The target was the GntR family transcriptional regulator of the gluconate operon, from Actinomycetes.

Target sequence: MSDSLVRADSLGDRLARTLRDRIVRGEITPGTHLVEDTVAESFDVSRGPVRDALRMLRLENLVEPQRRGVHVVGLSTTDVRELYAIRQAIEGLAVTTAIGLGEHRSGAGMAQALRGMADTATPTHAAKFAEYDLLFHRGIYEASGNRRLLTMWLQIEPLFASMLAVTNSEDEDLSPVVTAHEKLRDAIVAGDNAEATALLTSHLEGSEKRMLSALQRIWANSVS

Starting minibinder sequence: MSDALFDFLSANAILIMSGDYTEEEYERIVEKVEKDENLTEEDKEKAKRLFKKALERAKKKREQ

Predicted starting complex, target first:
């Protein structure tokens, strides 16, 4: 068995994830100046990983350059709408492509993720549930066999991970989410393009609405 | 750096980057460090040094 499928995050990746989550939650507010040296000292890391992390956040449009670092821009409602529009388009293509290749290409990643979701569909495991939710969707891109499409998804997946963490904190019952993913998997395996596309569209529209609602609450709290 | 130390620093990063960080907050976070069951003794000493440095930085900023 090859171990090349499992990769450890770099220190820059971990730092980017920490900062991204806090920016998306509104804990690091727009206008905040993230000075490279202060971040490096606070986390006891060299400036290299810090620059890497801040570069990632810049490419994600969460921050903008400022002398000796960046300043936080945050995630706007326009950003959320744009990100979900992109995801609808590329994940829709992933679904139809996976169906076109046949059932053997749809298998292991989605099935593993579904088992994980079913096993963690309780309030005490919400964080792990979110990881399996994203792993399910990554499985669709993998099943498409289109490596460039997967690459495009992986560039925005961290933003969706941070957004999902926000919206999952507000979910009270995860069973309907598991059922929705099972239905989508079944439609893909059955080769039913119309149903799979409709289920995906509805799924992502619901996720988008929840994130837009969460942003409204985050901004209401930070104005005070 | 150990995973446990990184996680601890990440959970407290906003406080230690703040210009409002005080001696009282330092004392409380030192207690939190000492009670943490996932940190090694080496990690605890390093964390306490980092939090002390952050306190001195906050004091200098307030004196400007």
């Amino acid at each position: 068995m090859s171990d090349s499928l499992v990769r450890a995050d770099s220190l820059g990746d971990r730092l980017a994830r920490t900062l991204r989550d806090r920016i998306v939650r509104g804990e690091i507010t727009p206008g905040t100046h993230l000075v490279e040296d202060t971040v490096a000292e606070s986390f006891d890391v060299s400036r290299g990983p810090v620059r890497d992390a801040l570069r990632m956040l810049r490419l994600e449009n969460l921050v903008e350059p400022q002398r000796r670092g960046v300043h936080v821009v945050g995630l706007s409602t326009t950003d959320v709408r744009e990100l979900y529009a992109i995801r609808q388009a590329i994940e829709g293509l992933a679904v139809t492509t996976a169906i076109g290749l046949g059932e053997h290409r749809s298998g292991a990643g989605m099935a593993q993720a579904l088992r994980g979701m079913a096993d963690t569909a309780t309030p005490t495991h919400a964080a792990k549930f979110a990881e399996y939710d994203l792993l399910f969707h990554r499985g669709i891109y993998e099943a498409s066999g289109n490596r460039r499409l997967l690459t495009m998804w992986l560039q925005i997946e961290p933003l969706f991970a941070s957004m999902l963490a926000v919206t999952n904190s507000e979910d009270e019952d995860l069973s309907p989410v598991v059922t929705a993913h099972e239905k989508l998997r079944d439609a893909i395996v059955a080769g039913d393009n119309a149903e799979a596309t409709a289920l995906l569209t509805s799924h992502l529209e619901g996720s988008e609405k929840r994130m837009l609602s969460a942003l409204q609450r985050i901004w209401a709290n930070s104005v005070s | 750096m150990s995973d446990a130390l990184f996680d601890f620093l990440s959970a407290n990063a906003i406080l230690i980057m703040s210009g409002d960080y005080t001696e009282e907050e330092y004392e409380r976070i030192v207690e939190k460090v000492e009670k943490d069951e996932n940190l090694t003794e080496e990690d605890k000493e390093k964390a306490k040094r980092l939090f002390k440095k952050a306190l001195e930085r906050a004091k200098k900023k307030r004196e400007q």

All structures and outcomes described here were computed from models of the binding interface, and none was measured.

Changing binder Leu9 to Tyr left the predicted hold on the target looser than in the starting design, which served as the first reference. Leu9, in helix 1, had rested against target Phe43. With tyrosine, the binder could not be placed reliably, so its new contacts were unknown. A larger, rigid ring with a polar tip may have fitted poorly where leucine had met the phenyl ring.

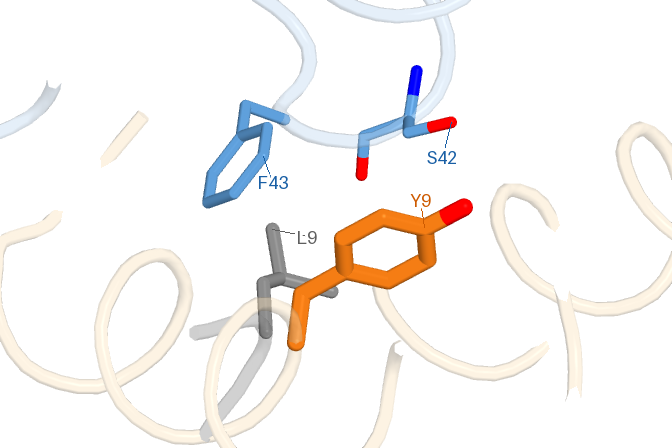
Binder Leu9 to Tyr is laid onto the earlier pose, with the old side chain in gray, the new one in orange, and target Ser42 and Phe43 in blue. Here and below, any dashes link polar atoms that lie close in one sampled model; the description keeps to bonds found in a majority of the models.

Binder Ala11 to Ser was a probable wash for predicted binding. The alanine, in helix 1, had only grazed target Arg22. Serine made a backbone hydrogen bond with that residue, but binder Ile14 stopped packing against it. The gain and loss may have offset each other, and the reference kept its alanine.

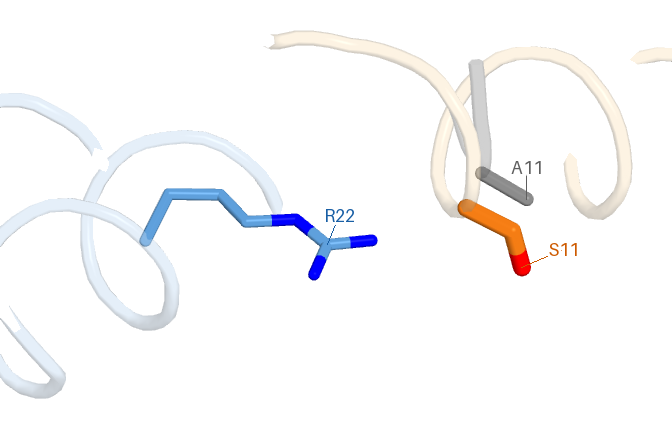
Binder Ala11 to Ser is shown beside target Arg22.

The predicted effect of binder Phe6 to Tyr was to weaken binding. From helix 1, Phe6 had nestled against target Leu11, Arg14 and Phe43, whereas the variant gave no dependable arrangement of the complex. Tyrosine differs only by a hydroxyl, and burying that group without a hydrogen-bond partner is costly, which could explain the result on this largely nonpolar patch.

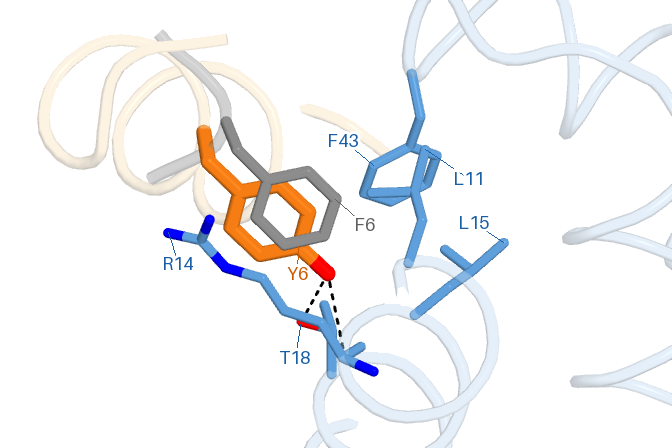
Binder Phe6 to Tyr is shown among target Leu11, Arg14, Leu15, Thr18 and Phe43.

With binder Lys46 to His, the modelled hold on the target tightened greatly. Lys46, in helix 3, had packed against target Asp44 and formed a salt bridge with it. Histidine kept the packing and replaced the salt bridge with a hydrogen bond. Elsewhere, binder Met17 gained packing against target Leu19 and binder Arg57 against target Glu41, while binder Ala13 eased away from target Phe43.

Histidine has fewer rotatable bonds than lysine, so it may have engaged the aspartate at less cost in flexibility, although the shifts elsewhere could also have contributed. This variant became the reference.

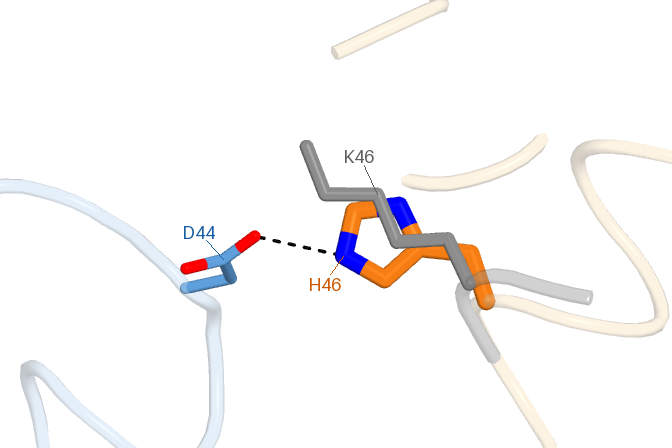
Binder Lys46 to His is shown beside target Asp44.

Binder Ala13 to Met left the predicted hold about as it was in the new reference. Ala13, in the loop after helix 1, had lightly brushed target Thr18, Arg22 and Phe43. Methionine packed against all of them and target Leu19, and binder Phe6 gained contact with target Leu15 and Phe43. However, binder Met17 lost its packing with target Leu19, as did binder Lys53 with target Glu41. The larger side chain seemed to redistribute contacts without a net benefit, and it was not kept.

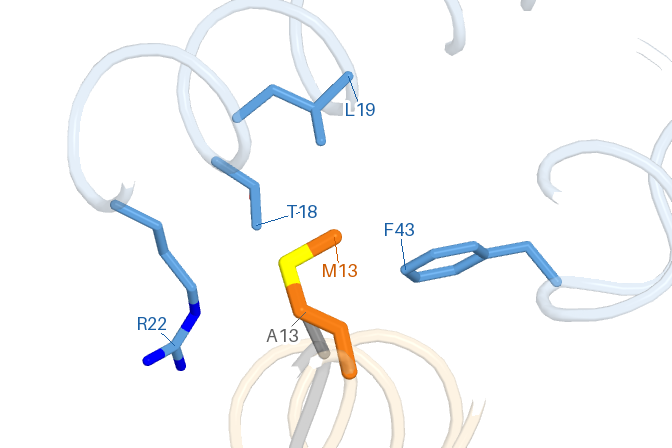
Binder Ala13 to Met is shown with target Thr18, Leu19, Arg22 and Phe43.

Binder Ile16 to Val was a probable impairment of predicted binding, and a large one. This loop isoleucine had lain against target Ser42 and made a backbone hydrogen bond with it. Valine is just one carbon smaller, yet the binder's position became uncertain. Lost packing may have mattered, but the old contacts did not explain so large an effect.

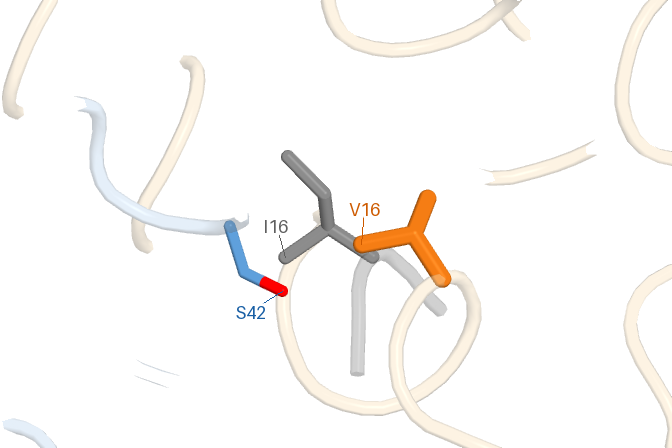
Binder Ile16 to Val is shown next to target Ser42.

What binder Ile14 to Trp did to computed binding was weaken it sharply. Ile14, in the same loop, had touched target Arg22, Glu27 and Ile28. No trustworthy pose emerged with tryptophan, whose broad indole ring was perhaps too bulky for the loop to sit as before.

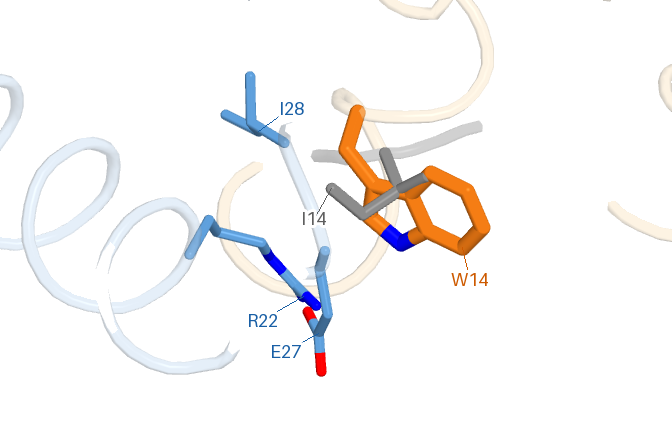
Binder Ile14 to Trp is shown with target Arg22, Glu27 and Ile28.

With binder Ser10 to Glu, the predicted hold loosened greatly. Ser10, in helix 1, had packed against target Thr18 and hydrogen-bonded to it, while also making a backbone hydrogen bond with target Arg22. The variant could not be positioned with confidence. A longer, charged side chain probably could not reproduce the close fit of serine, even with target arginines nearby.

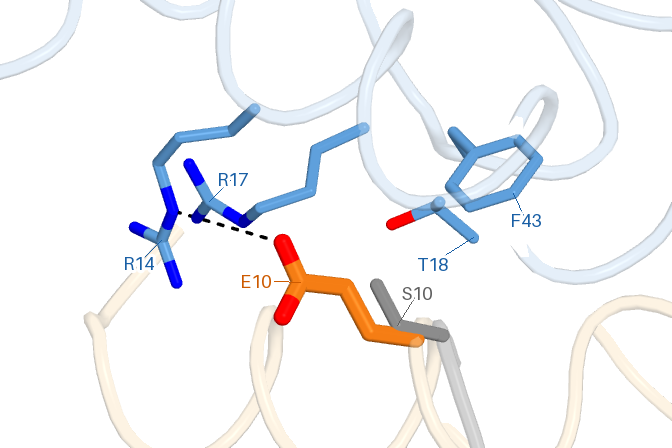
Binder Ser10 to Glu is shown among target Arg14, Arg17, Thr18 and Phe43.

Binder Leu50 to Phe left the modelled hold far looser than that of the reference. Leu50 had leaned on target Asp44 from helix 3, one turn along from binder His46. The geometry with phenylalanine was unresolved, but a rigid ring could have crowded the aspartate or disturbed its hydrogen bond with the histidine.

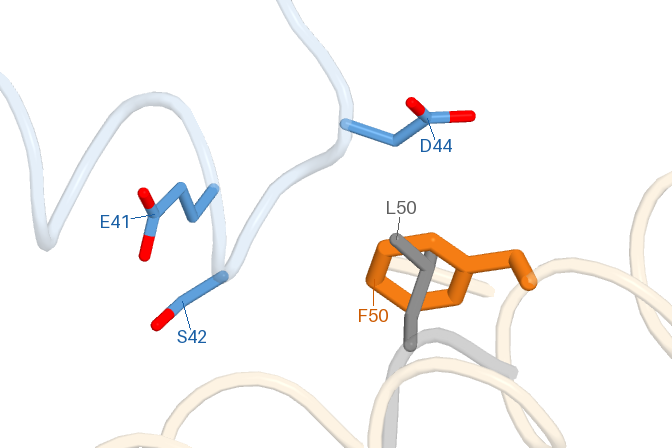
Binder Leu50 to Phe is shown with target Glu41, Ser42 and Asp44.

Binder Met17 to Asp was a probable improvement in predicted binding. The loop methionine had packed against target Leu19 and Phe43, whereas aspartate lay against target Thr38 and hydrogen-bonded to it. Binder Phe6 gained packing with target Leu15 and Phe43, and binder Ala13 gained a backbone hydrogen bond with target Arg22. Meanwhile, binder Ile14 gave up its packing with target Arg22, Glu27 and Ile28.

These changes of partner suggested that the loop had settled differently, with the carboxylate finding a suitable hydrogen-bond donor in the threonine. The variant became the reference, carrying both His46 and Asp17.

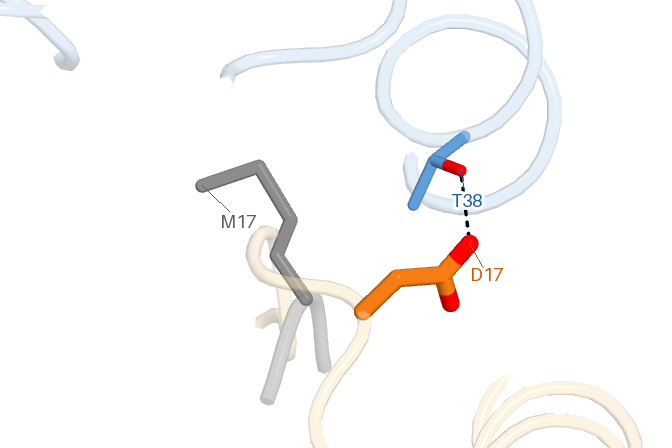
Binder Met17 to Asp is shown near target Thr38, with the old binder laid onto the new pose.

The computed effect of binder Leu9 to Trp was to weaken binding severely. Leu9 had still been resting on target Phe43 from helix 1, and tryptophan, like tyrosine before it, left the placement of the binder in doubt. Together, the two substitutions suggested that this position had room for an aliphatic side chain but not for a large aromatic one.

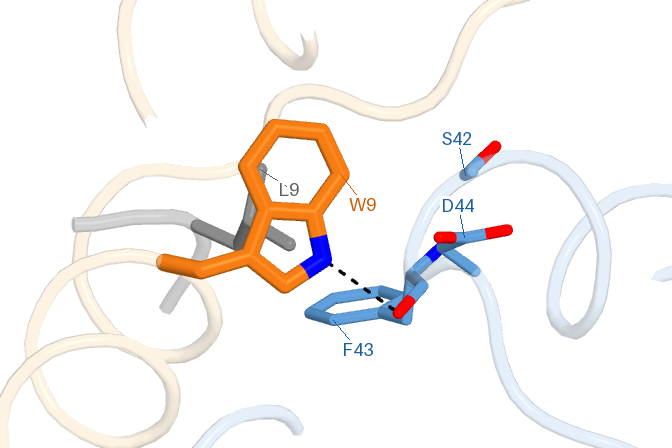
Binder Leu9 to Trp is shown with target Ser42, Phe43 and Asp44.

With binder Ala11 to Gly, the predicted hold was essentially unchanged. In this reference, the helix 1 alanine made no persistent contact with the target, and neither did glycine. Along with the serine result, this pointed to a position that tolerated small residues and contributed little to the interface. Alanine was retained.

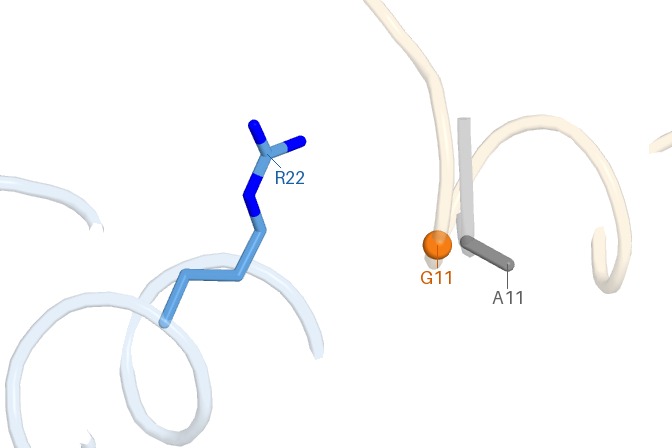
Binder Ala11 to Gly is shown with target Arg22.

Binder Arg57 to Lys left the expected hold looser than in the reference. From helix 3, Arg57 had packed against target Glu41, formed a salt bridge with it and hydrogen-bonded to target Ser42. Lysine preserved only the salt bridge. Charge alone therefore seemed insufficient: the broad guanidinium group of arginine can reach neighbouring partners more readily than the single amino group of lysine.

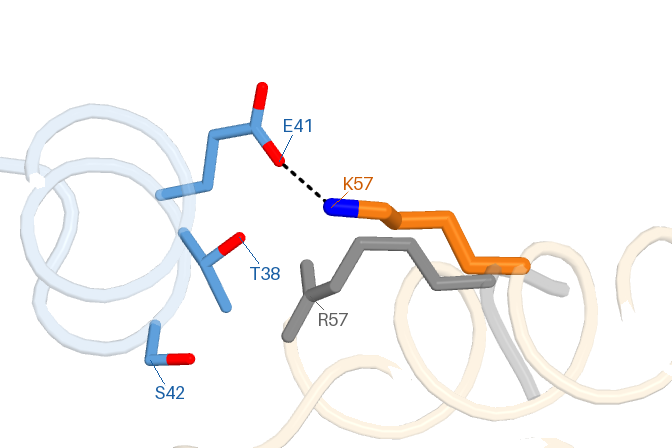
Binder Arg57 to Lys is shown with target Thr38, Glu41 and Ser42.

Binder Asp17 to Phe registered as a probable major impairment of modelled binding. The loop residue exchanged its hydrogen bond and packing with target Thr38 for nonpolar contacts with target Ile28, Leu34, Val39 and Phe43. At the same time, binder Phe6 lost its packing with target Phe43. Backbone hydrogen bonds also disappeared between binder Ala13 and target Arg22 and between binder Ile14 and target Ser42.

The ring had found a hydrophobic patch, but apparently at the expense of the surrounding interface. Methionine had also touched target Phe43 and had also ranked below aspartate, which fitted that reading.

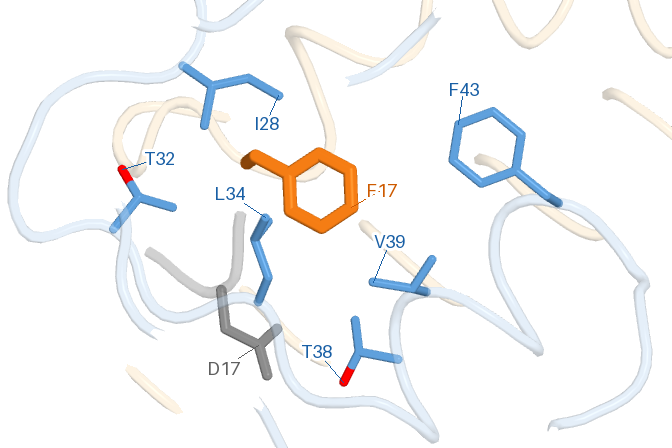
Binder Asp17 to Phe is shown with target Ile28, Thr32, Leu34, Thr38, Val39 and Phe43, with the old binder laid onto the new pose.

What binder Ser10 to Tyr did to predicted binding was weaken it greatly. The helix 1 serine had maintained its hydrogen bonds with target Thr18 and Arg22, while tyrosine yielded no reliable model of the complex. Since charged glutamate and aromatic tyrosine had fared similarly, their size was the likeliest shared problem.

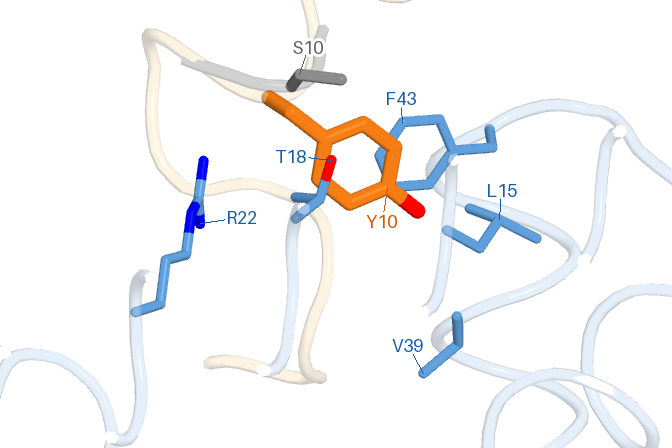
Binder Ser10 to Tyr is laid onto the earlier pose, beside target Leu15, Thr18, Arg22, Val39 and Phe43.

With binder Ile16 to Thr, the computed hold on the target tightened. In this reference, the loop isoleucine had packed against target Thr32. Threonine only skimmed target Thr32, His33 and Thr38, so the contacts offered no clear explanation for the gain.

A small polar side chain may have suited these polar neighbours better. Valine, of similar size, had done poorly, but it lacks a hydroxyl and had been tried before Asp17 was present, when position 16 faced target Ser42. The effects of chemistry and context could therefore not be separated. Thr16 was carried into the reference.

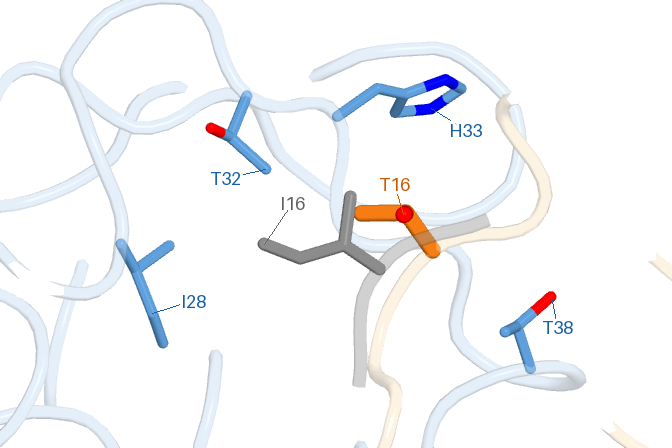
Binder Ile16 to Thr is shown with target Ile28, Thr32, His33 and Thr38.

Binder Ile14 to Pro left the predicted hold looser than that of the reference. Proline kept the backbone hydrogen bond that isoleucine had made with target Ser42, but neighbouring binder Ala13 lost its packing against target Phe43. The proline ring restricts the backbone and may have pulled the loop out of its preferred shape, so isoleucine stayed.

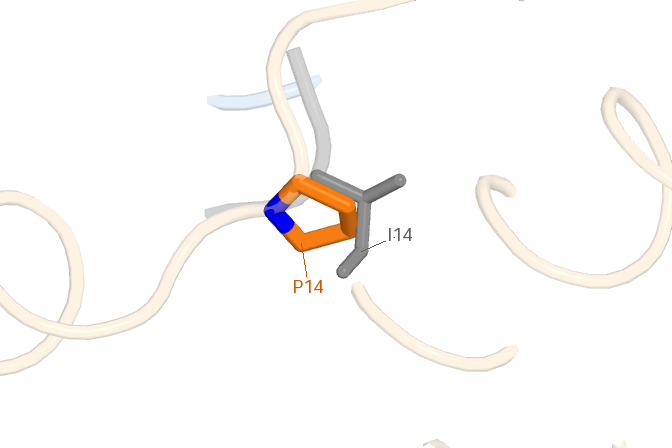
Binder Ile14 to Pro is shown with no target residue near enough to be drawn.

The best design overall combined Lys46 to His, Met17 to Asp and Ile16 to Thr. It was predicted to bind far better than the start, and its interface was modelled with confidence.

Final minibinder sequence: MSDALFDFLSANAILTDSGDYTEEEYERIVEKVEKDENLTEEDKEHAKRLFKKALERAKKKREQ

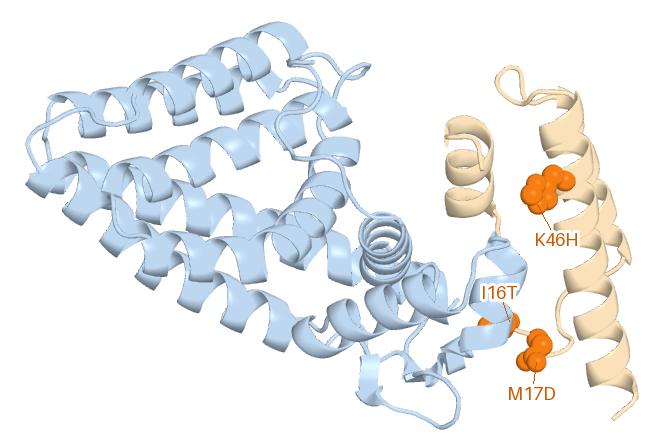
The whole final complex is shown with the target in pale blue, the binder in pale orange, and the side chains that differ from the start as orange spheres.

Against this target, the predictions favored a closely fitted helix 1. Binder Phe6 supplied a nonpolar ring for target Leu11, Arg14, Leu15 and Phe43, and binder Leu9 an aliphatic contact for target Phe43. Small, polar binder Ser10 engaged target Thr18 and Arg22. Binder Asp3 added a salt bridge with target Arg14, though it was never varied.

On helix 3, the predictions favored histidine at 46 and leucine at 50 against target Asp44, and arginine at 57 to span target Glu41 and Ser42. In the loop, they favored aspartate at 17 for target Thr38 and, alongside it, threonine at 16. Binder Ala13 and Ile14 provided backbone hydrogen bonds with target Arg22 and Ser42, respectively. Further packing came from untested positions: binder Leu15 against target Arg22 and Phe43, and binder Lys53 against target Glu41.

The models argued against larger side chains at binder positions 6, 9, 10 and 50, tryptophan or proline at 14, phenylalanine at 17, lysine at 57 and, at least beside Met17, valine at 16. Extra hydrophobic contact at one position brought no predicted benefit when contacts elsewhere in the interface were lost with it.